# Reading a Nanobody Interface on DNA Polymerase III Subunit Delta

The target is DNA polymerase III subunit delta from Paracoccaceae, possibly one domain of it.

Target sequence: MTLSHPGLATLRRPGLLMQAARHGLAHYRRARLLPRLLGGETRPERALPRLIEAEARLEETRLRGDAAYSIPAHVEMLVALLAEARLAAGRPVG

Starting nanobody, the first template, numbered sequentially: EVQLVESGGGLVQAGESLRLSCAASGSISNYYNIGWYRQPPGKQREGVAAIILDIGPWYAESVKGRFAISKANAKNTVYLQMNSLRPEDTAVYYCKVVSRSGSYWGQGTQVTVSS

This is the structural model for those sequences.
Amino acid sequence: MTLSHPGLATLRRPGLLMQAARHGLAHYRRARLLPRLLGGETRPERALPRLIEAEARLEETRLRGDAAYSIPAHVEMLVALLAEARLAAGRPVG
Amino acid sequence: EVQLVESGGGLVQAGESLRLSCAASGSISNYYNIGWYRQPPGKQREGVAAIILDIGPWYAESVKGRFAISKANAKNTVYLQMNSLRPEDTAVYYCKVVSRSGSYWGQGTQVTVSS
Repeated sequence: MTLSHPGLATLRRPGLLMQAARHGLAHYRRARLLPRLLGGETRPERALPRLIEAEARLEETRLRGDAAYSIPAHVEMLVALLAEARLAAGRPVG
Repeated sequence: EVQLVESGGGLVQAGESLRLSCAASGSISNYYNIGWYRQPPGKQREGVAAIILDIGPWYAESVKGRFAISKANAKNTVYLQMNSLRPEDTAVYYCKVVSRSGSYWGQGTQVTVSS
């Protein structure tokens, strides 16, 4: 599914979760949040793939109803993912 | 596995328009980023435009107002409409997709803008 109505599908997550993440984006502090989420790794070329995998695993726990699932943790992960995706788009390659 | 094929490049005069296409093979659901980069002669590859997840299009400052990114769901295709082209837009243009399985690049299509 695309960006247009039935097309290339972006990430399918609950709307309230995505809304919270979008609002948190304005307060994203890379140096503060990213090391905590990724265990110290903050290199731009490595952050986005790790966030994608970490977020996917959180989504899997949400779908399973895992007792350890945390909405605030998932929102934080999505905030970092959105922010890093935006930064990656603007970064020179090579 | 995703394969990307760019097309629509060519030689045009300054002020003219071109539309680039990037056709993706396989399932293109769950993309995190999809967009266009360019590599001017002798320079690093740089981002041009991207569709970023749920937060709308991003554009490099040098192309805002002139370029527009879009996609067509039914055709698994991403477009870059390039208007008011300038000689400094001369570059090889690449399509890039970021998914959970990795990042994928197309082979590139040459755009040359003469004055």

Every structure and every effect on binding described here is computed by a prediction model; none has been measured, so treat them as reasonable guesses.

## CDR2 over the target's helices

Q: Leu53 sits in the binder's CDR2 and packs against the target's Leu11, Leu81 and Leu82. How does Leu53His alter the way the binder recognises the target?

A: Predicted recognition worsens, and by a large margin. The model cannot settle the variant into a trustworthy pose, so there are no new contacts to read. A likely reason is that histidine is too polar for a spot lined by three leucines. The template keeps Leu53.

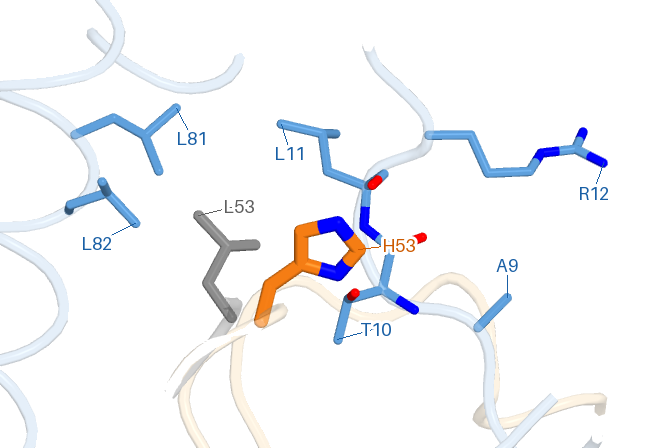
Leu53His, with the old side chain gray, the new one orange and target residues including Leu11, Leu81 and Leu82 blue; the variant is laid onto the earlier design's pose. The close-ups each come from a single predicted structure, whose polar contacts are dashed; the discussion ignores those that don't recur across predictions.

Q: Ile55, also in CDR2, rests on the target's Arg22, Leu82 and Arg86. Would the Ile55Gly variant hurt the binder's grip on the target?

A: Yes, it is predicted to weaken binding greatly. No dependable placement emerges for this variant either. Glycine has no side chain, so the probable cost is the loss of everything isoleucine offers to Leu82 and the two arginines. The substitution is dropped.

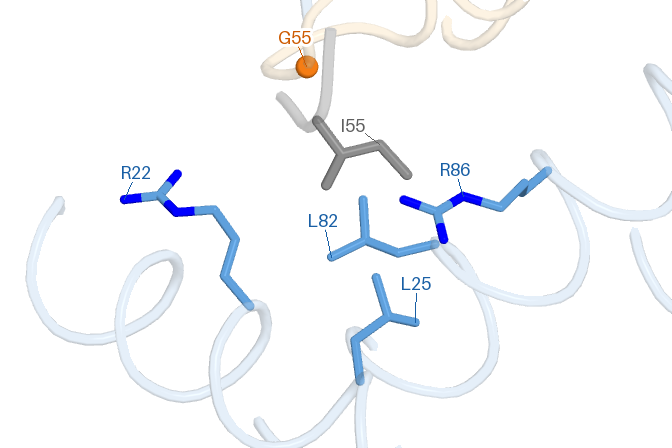
Ile55Gly near the target's Arg22, Leu25, Leu82 and Arg86, with the variant laid onto the earlier design's pose.

Q: The binder's Ile52 is a CDR2 residue that lies against the target's Ala85 and Arg86. Would Ile52Gln help or hurt the interaction with the target?

A: Hurt, and severely, according to the prediction. The model loses confidence in how the variant docks. Glutamine is similar in size but polar, which suggests that this position depends on a greasy side chain facing Ala85. Ile52 stays in the template.

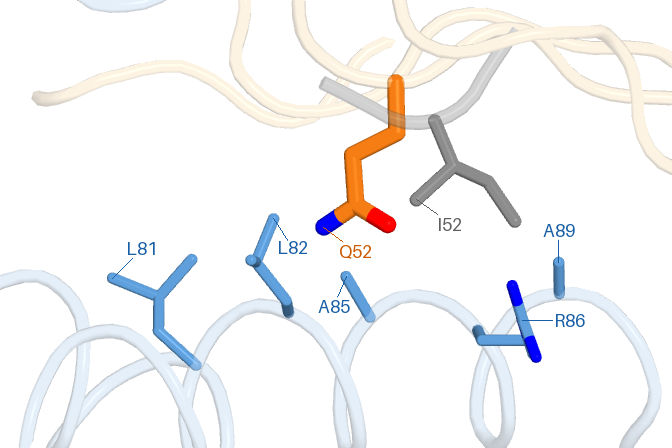
Ile52Gln beside target residues including Ala85, Arg86 and Ala89, with the variant laid onto the earlier design's pose.

## CDR1 and the target's first loop

Q: Tyr31 in CDR1 packs on the target's Leu8, while its backbone hydrogen-bonds to the backbone of the target's Ala9. Can you tell me whether Tyr31Arg improves or worsens binding to the target?

A: It worsens predicted binding by a wide margin, and no reliable pose is found. Arginine swaps an aromatic ring for a flexible charged chain, probably a poor partner for Leu8. The template is unchanged.

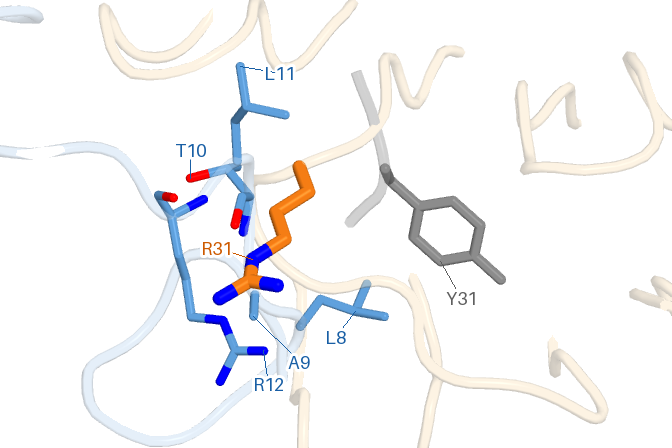
Tyr31Arg near target residues including Leu8, Ala9 and Thr10, with the variant laid onto the earlier design's pose.

Q: The same tyrosine, with the same contacts, can instead lose only its hydroxyl group. Is this binder improved by Tyr31Phe?

A: It appears not; the prediction is about level with the template, which therefore keeps Tyr31. Phenylalanine still packs on Leu8, also touches Ala9 and Thr10, and retains the backbone hydrogen bond to Ala9. The ring seems to matter more than the hydroxyl in this pose.

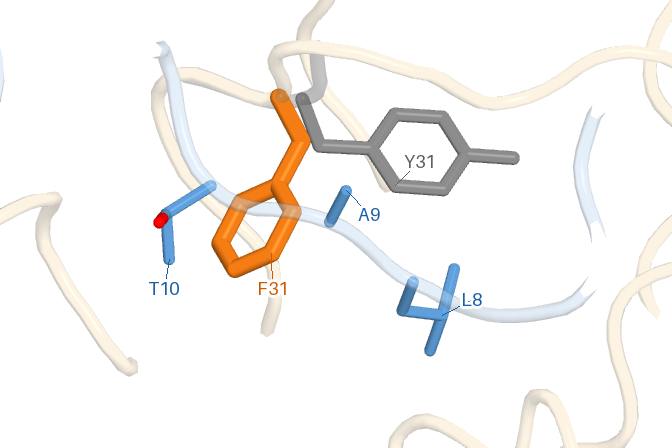
Tyr31Phe beside the target's Leu8, Ala9 and Thr10.

## CDR3 and the acidic helix

Q: Arg100 in CDR3 forms salt bridges with the target's Glu53 and Glu60 and packs on the target's Ile52 and Ala56. How does Arg100Met alter the way the binder recognises the target?

A: Recognition is predicted to become far worse, with no pose the model trusts. Methionine is long and could still suit Ile52 and Ala56, but it has no charge to offer the two glutamates, which is the likely problem. Arg100 remains.

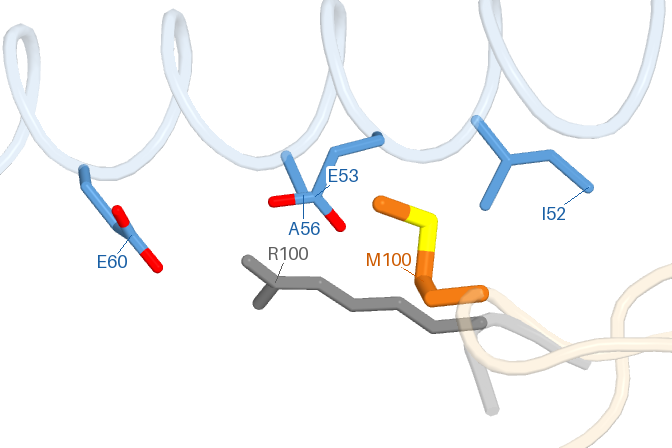
Arg100Met near the target's Ile52, Glu53, Ala56 and Glu60, with the variant laid onto the earlier design's pose.

Q: Next door, Ser99 makes only marginal contact with the target's Ile52. Would the Ser99Leu variant hurt the binder's grip on the target?

A: No, it is predicted to improve it, and Leu99 joins the template. The contacts don't explain why. Leu99 has no lasting contact with the target, the binder shifts in its pose, and the listed contacts of Ile28, Asn30 and Tyr31 with Leu8 and Ala9 disappear.

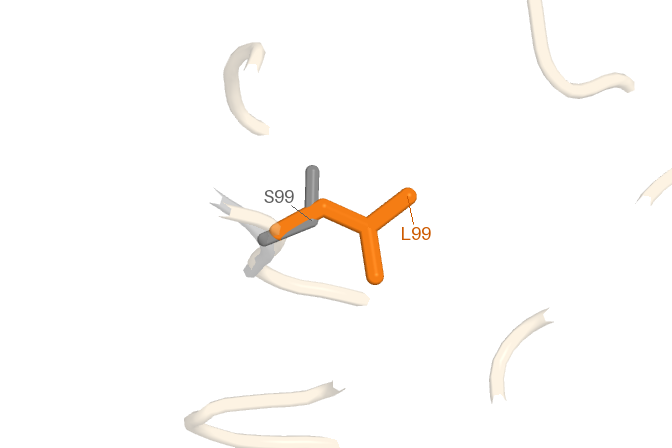
Ser99Leu, where no target residue is close enough to be drawn.

Q: With Leu99 in place, Arg100 still bridges Glu53 and Glu60 and packs on the target's Ile52 and Ala56. Would Arg100Thr help or hurt the interaction with the target?

A: Hurt, with a large predicted loss and no convincing pose. Threonine is short and uncharged, so it presumably cannot replace the salt bridges. The substitution is not kept.

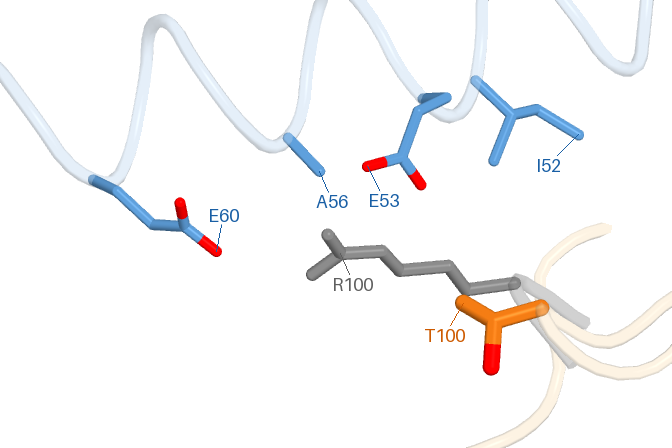
Arg100Thr near the target's Ile52, Glu53, Ala56 and Glu60, with the variant laid onto the earlier design's pose.

Q: Histidine is another option for that arginine, whose contacts are as before. Can you tell me whether Arg100His improves or worsens binding to the target?

A: It worsens it, again by a large predicted margin, and the model offers no firm pose. Histidine is shorter than arginine and mostly uncharged at neutral pH, so it is probably a weak substitute opposite two glutamates. The template retains Arg100.

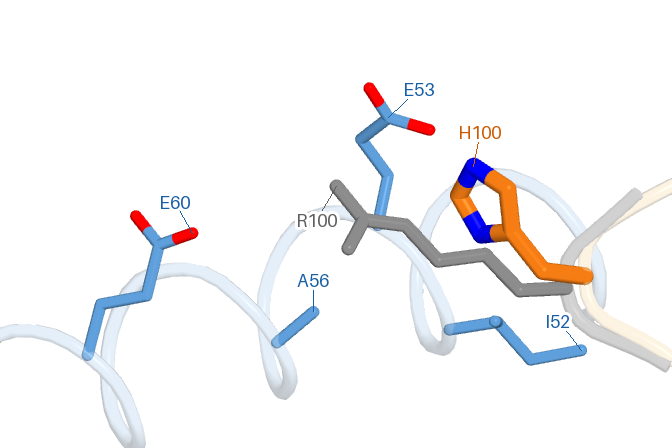
Arg100His with the target's Ile52, Glu53, Ala56 and Glu60.

## CDR2 and CDR1 side by side

Q: In the current template, Ile55 packs on the target's Arg22, Leu25 and Leu82. Is this binder improved by Ile55Tyr?

A: It appears not; predicted binding worsens sharply and the pose becomes uncertain. Tyrosine is much bulkier than isoleucine, so crowding is a plausible cause, though without a pose it can't be checked. Ile55 stays.

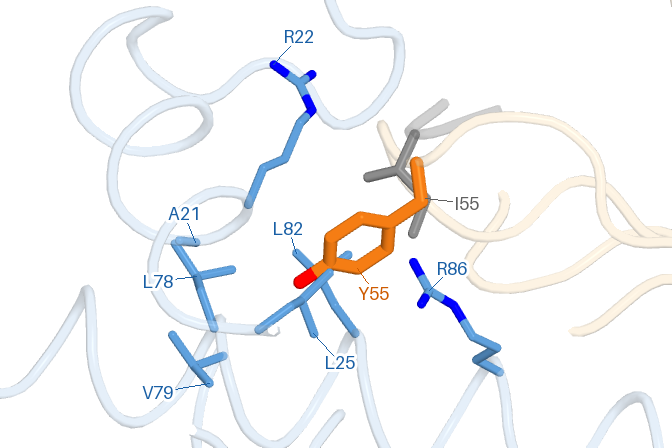
Ile55Tyr near target residues including Arg22, Leu25, Leu82 and Arg86, with the variant laid onto the earlier design's pose.

Q: Asn33 in CDR1 uses its side chain to hydrogen-bond to the backbone of the target's Ala85. How does Asn33Leu alter the way the binder recognises the target?

A: Predicted recognition improves, and Leu33 enters the template. The hydrogen bond goes, and Leu33 itself only grazes Ala85 and Ala89. Elsewhere, Ile28 packs on Leu8, and the backbones of Ile28 and Asn30 bond to that of Ala9. An apolar side chain may simply suit the alanine-rich surface better.

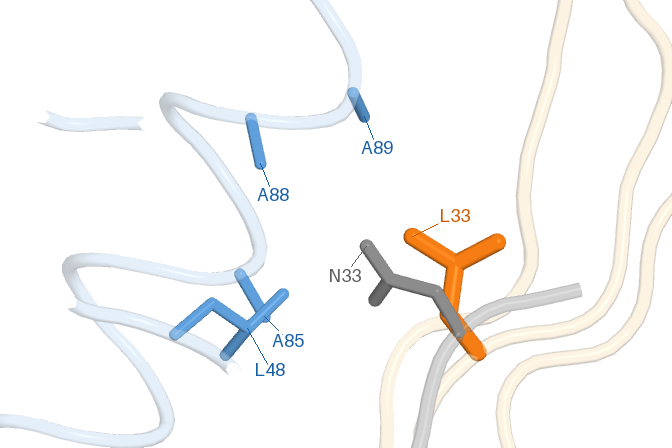
Asn33Leu near the target's Leu48, Ala85, Ala88 and Ala89.

Q: Tyr32, its CDR1 neighbour, packs on the target's Leu11, Ile52 and Leu81. Would the Tyr32Leu variant hurt the binder's grip on the target?

A: Yes, it is predicted to weaken binding, this time with a readable pose. Leu32 keeps Ile52 and Leu81 and adds Leu48 and Ala85, but gives up Leu11. The binder also shifts: Asn30 turns to Thr10, and the Ile28 and Asn30 bonds to Ala9 vanish. Losing the broad aromatic ring may be the cost. Tyr32 is kept.

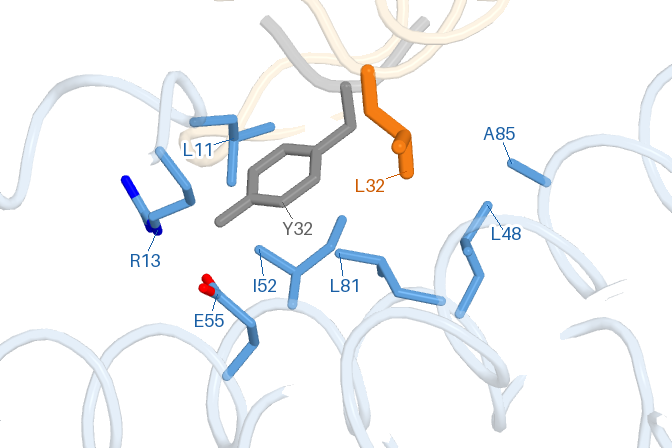
Tyr32Leu near target residues including Leu11, Leu48, Ile52, Leu81 and Ala85.

Q: Leu53 now packs on the target's Leu11, Leu81 and Leu82, and its backbone hydrogen-bonds to Thr10. Would Leu53Val help or hurt the interaction with the target?

A: Help, with a large predicted gain, so Val53 joins the template. The pose shifts, and Val53 packs on Ala9, Thr10 and Leu11 instead. Tyr31's side chain now hydrogen-bonds to the backbones of Gly7 and Ala9, and Leu33 packs on Ala88, while Ile28 and Asn30 lose their contacts with the loop. Perhaps the smaller apolar side chain permits this closer fit.

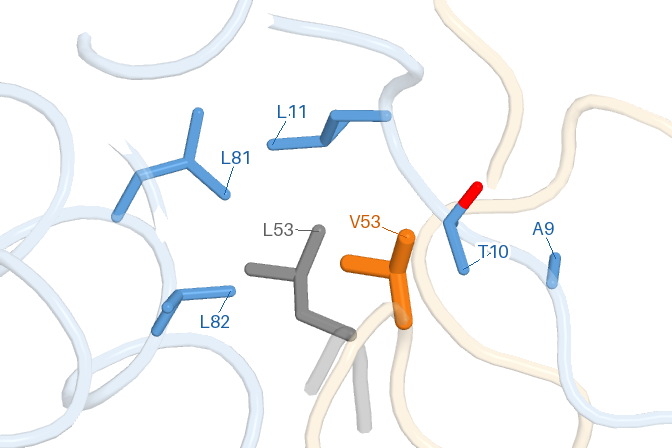
Leu53Val near the target's Ala9, Thr10, Leu11, Leu81 and Leu82.

Q: Leu33 packs on the target's Ala88 and Ala89 in this template. Can you tell me whether Leu33Asn, which restores the starting residue, improves or worsens binding to the target?

A: It worsens it greatly, by prediction, and no secure pose results. Polar asparagine is likely a poor match for two alanines. Leu33 stays.

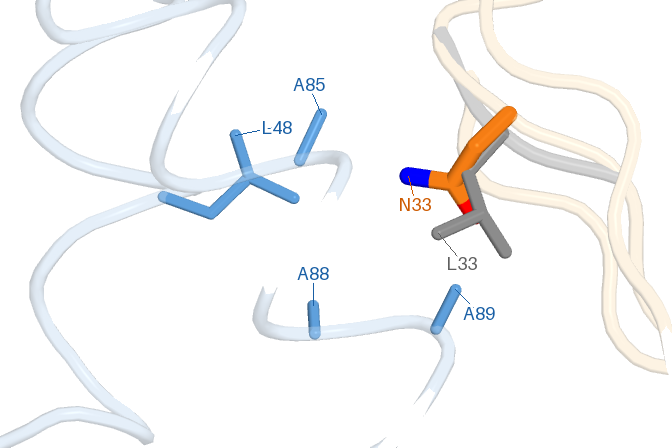
Leu33Asn near the target's Leu48, Ala85, Ala88 and Ala89, with the variant laid onto the earlier design's pose.

Q: The binder's Ile52 still lies on the target's Ala85 and Arg86. Is this binder improved by Ile52Thr?

A: It appears not; binding is predicted to be far worse, and the model cannot place the variant confidently. Threonine is smaller and more polar than isoleucine, so it probably provides less apolar contact. The template holds.

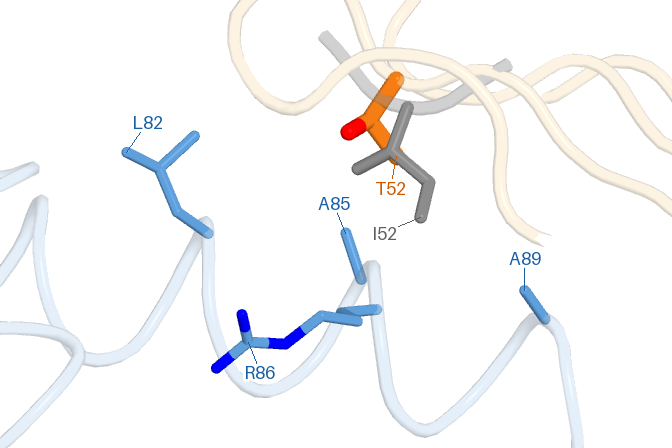
Ile52Thr near the target's Leu82, Ala85, Arg86 and Ala89, with the variant laid onto the earlier design's pose.

Q: Ile51, also in CDR2, packs on the target's Leu8. How does Ile51Arg alter the way the binder recognises the target?

A: Recognition is predicted to worsen by a large margin. The pose shifts and Arg51 finds no stable contact on the target. A charged side chain is a doubtful replacement for one that rests on leucine. Ile51 is retained.

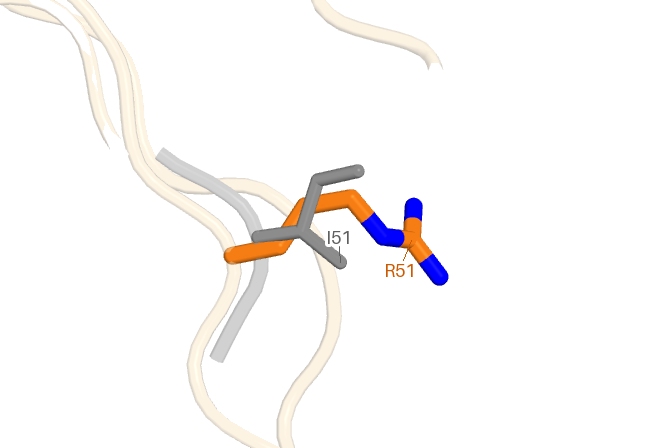
Ile51Arg, with the old binder laid onto the new pose and no target residue close enough to be drawn.

## The whole interface

The overall best is the template formed at the Leu53Val step. It carries Ser99Leu, Asn33Leu and Leu53Val, and is predicted to bind far better than the starting nanobody.

Final sequence: EVQLVESGGGLVQAGESLRLSCAASGSISNYYLIGWYRQPPGKQREGVAAIIVDIGPWYAESVKGRFAISKANAKNTVYLQMNSLRPEDTAVYYCKVVLRSGSYWGQGTQVTVSS

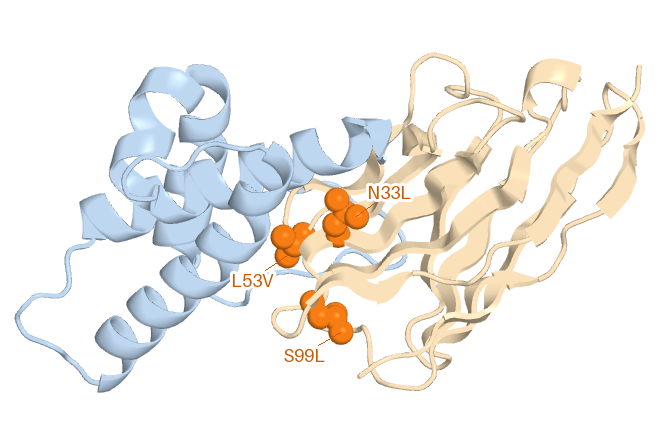
The whole final complex, with the target pale blue, the binder pale orange and the side chains that differ from the start shown as orange spheres.

## What this target wants from a binder

The predictions favor apolar side chains over the target's helices. Binder positions 52 and 55 do best with isoleucine: polar replacements fail at 52, and both glycine and tyrosine fail at 55. Position 33 favors leucine beside the alanines, and position 53 favors valine over leucine, with histidine a poor choice. At 51, isoleucine suits Leu8 and arginine does not.

Aromatic residues serve CDR1. Tyr32 outperforms leucine. At 31, phenylalanine matches tyrosine in the starting design, but it is untested in the final one, where the tyrosine side chain makes hydrogen bonds.

Arg100 should stay opposite Glu53 and Glu60, since methionine, threonine and histidine all fare far worse. Asp54, which pairs with the target's Arg22, looks worth keeping too, though no step tests it. Leu99 is favored for reasons the contacts leave open.

Above all, avoid placing polar or charged side chains against the leucines and alanines, or giving up the positive charge that faces the glutamates.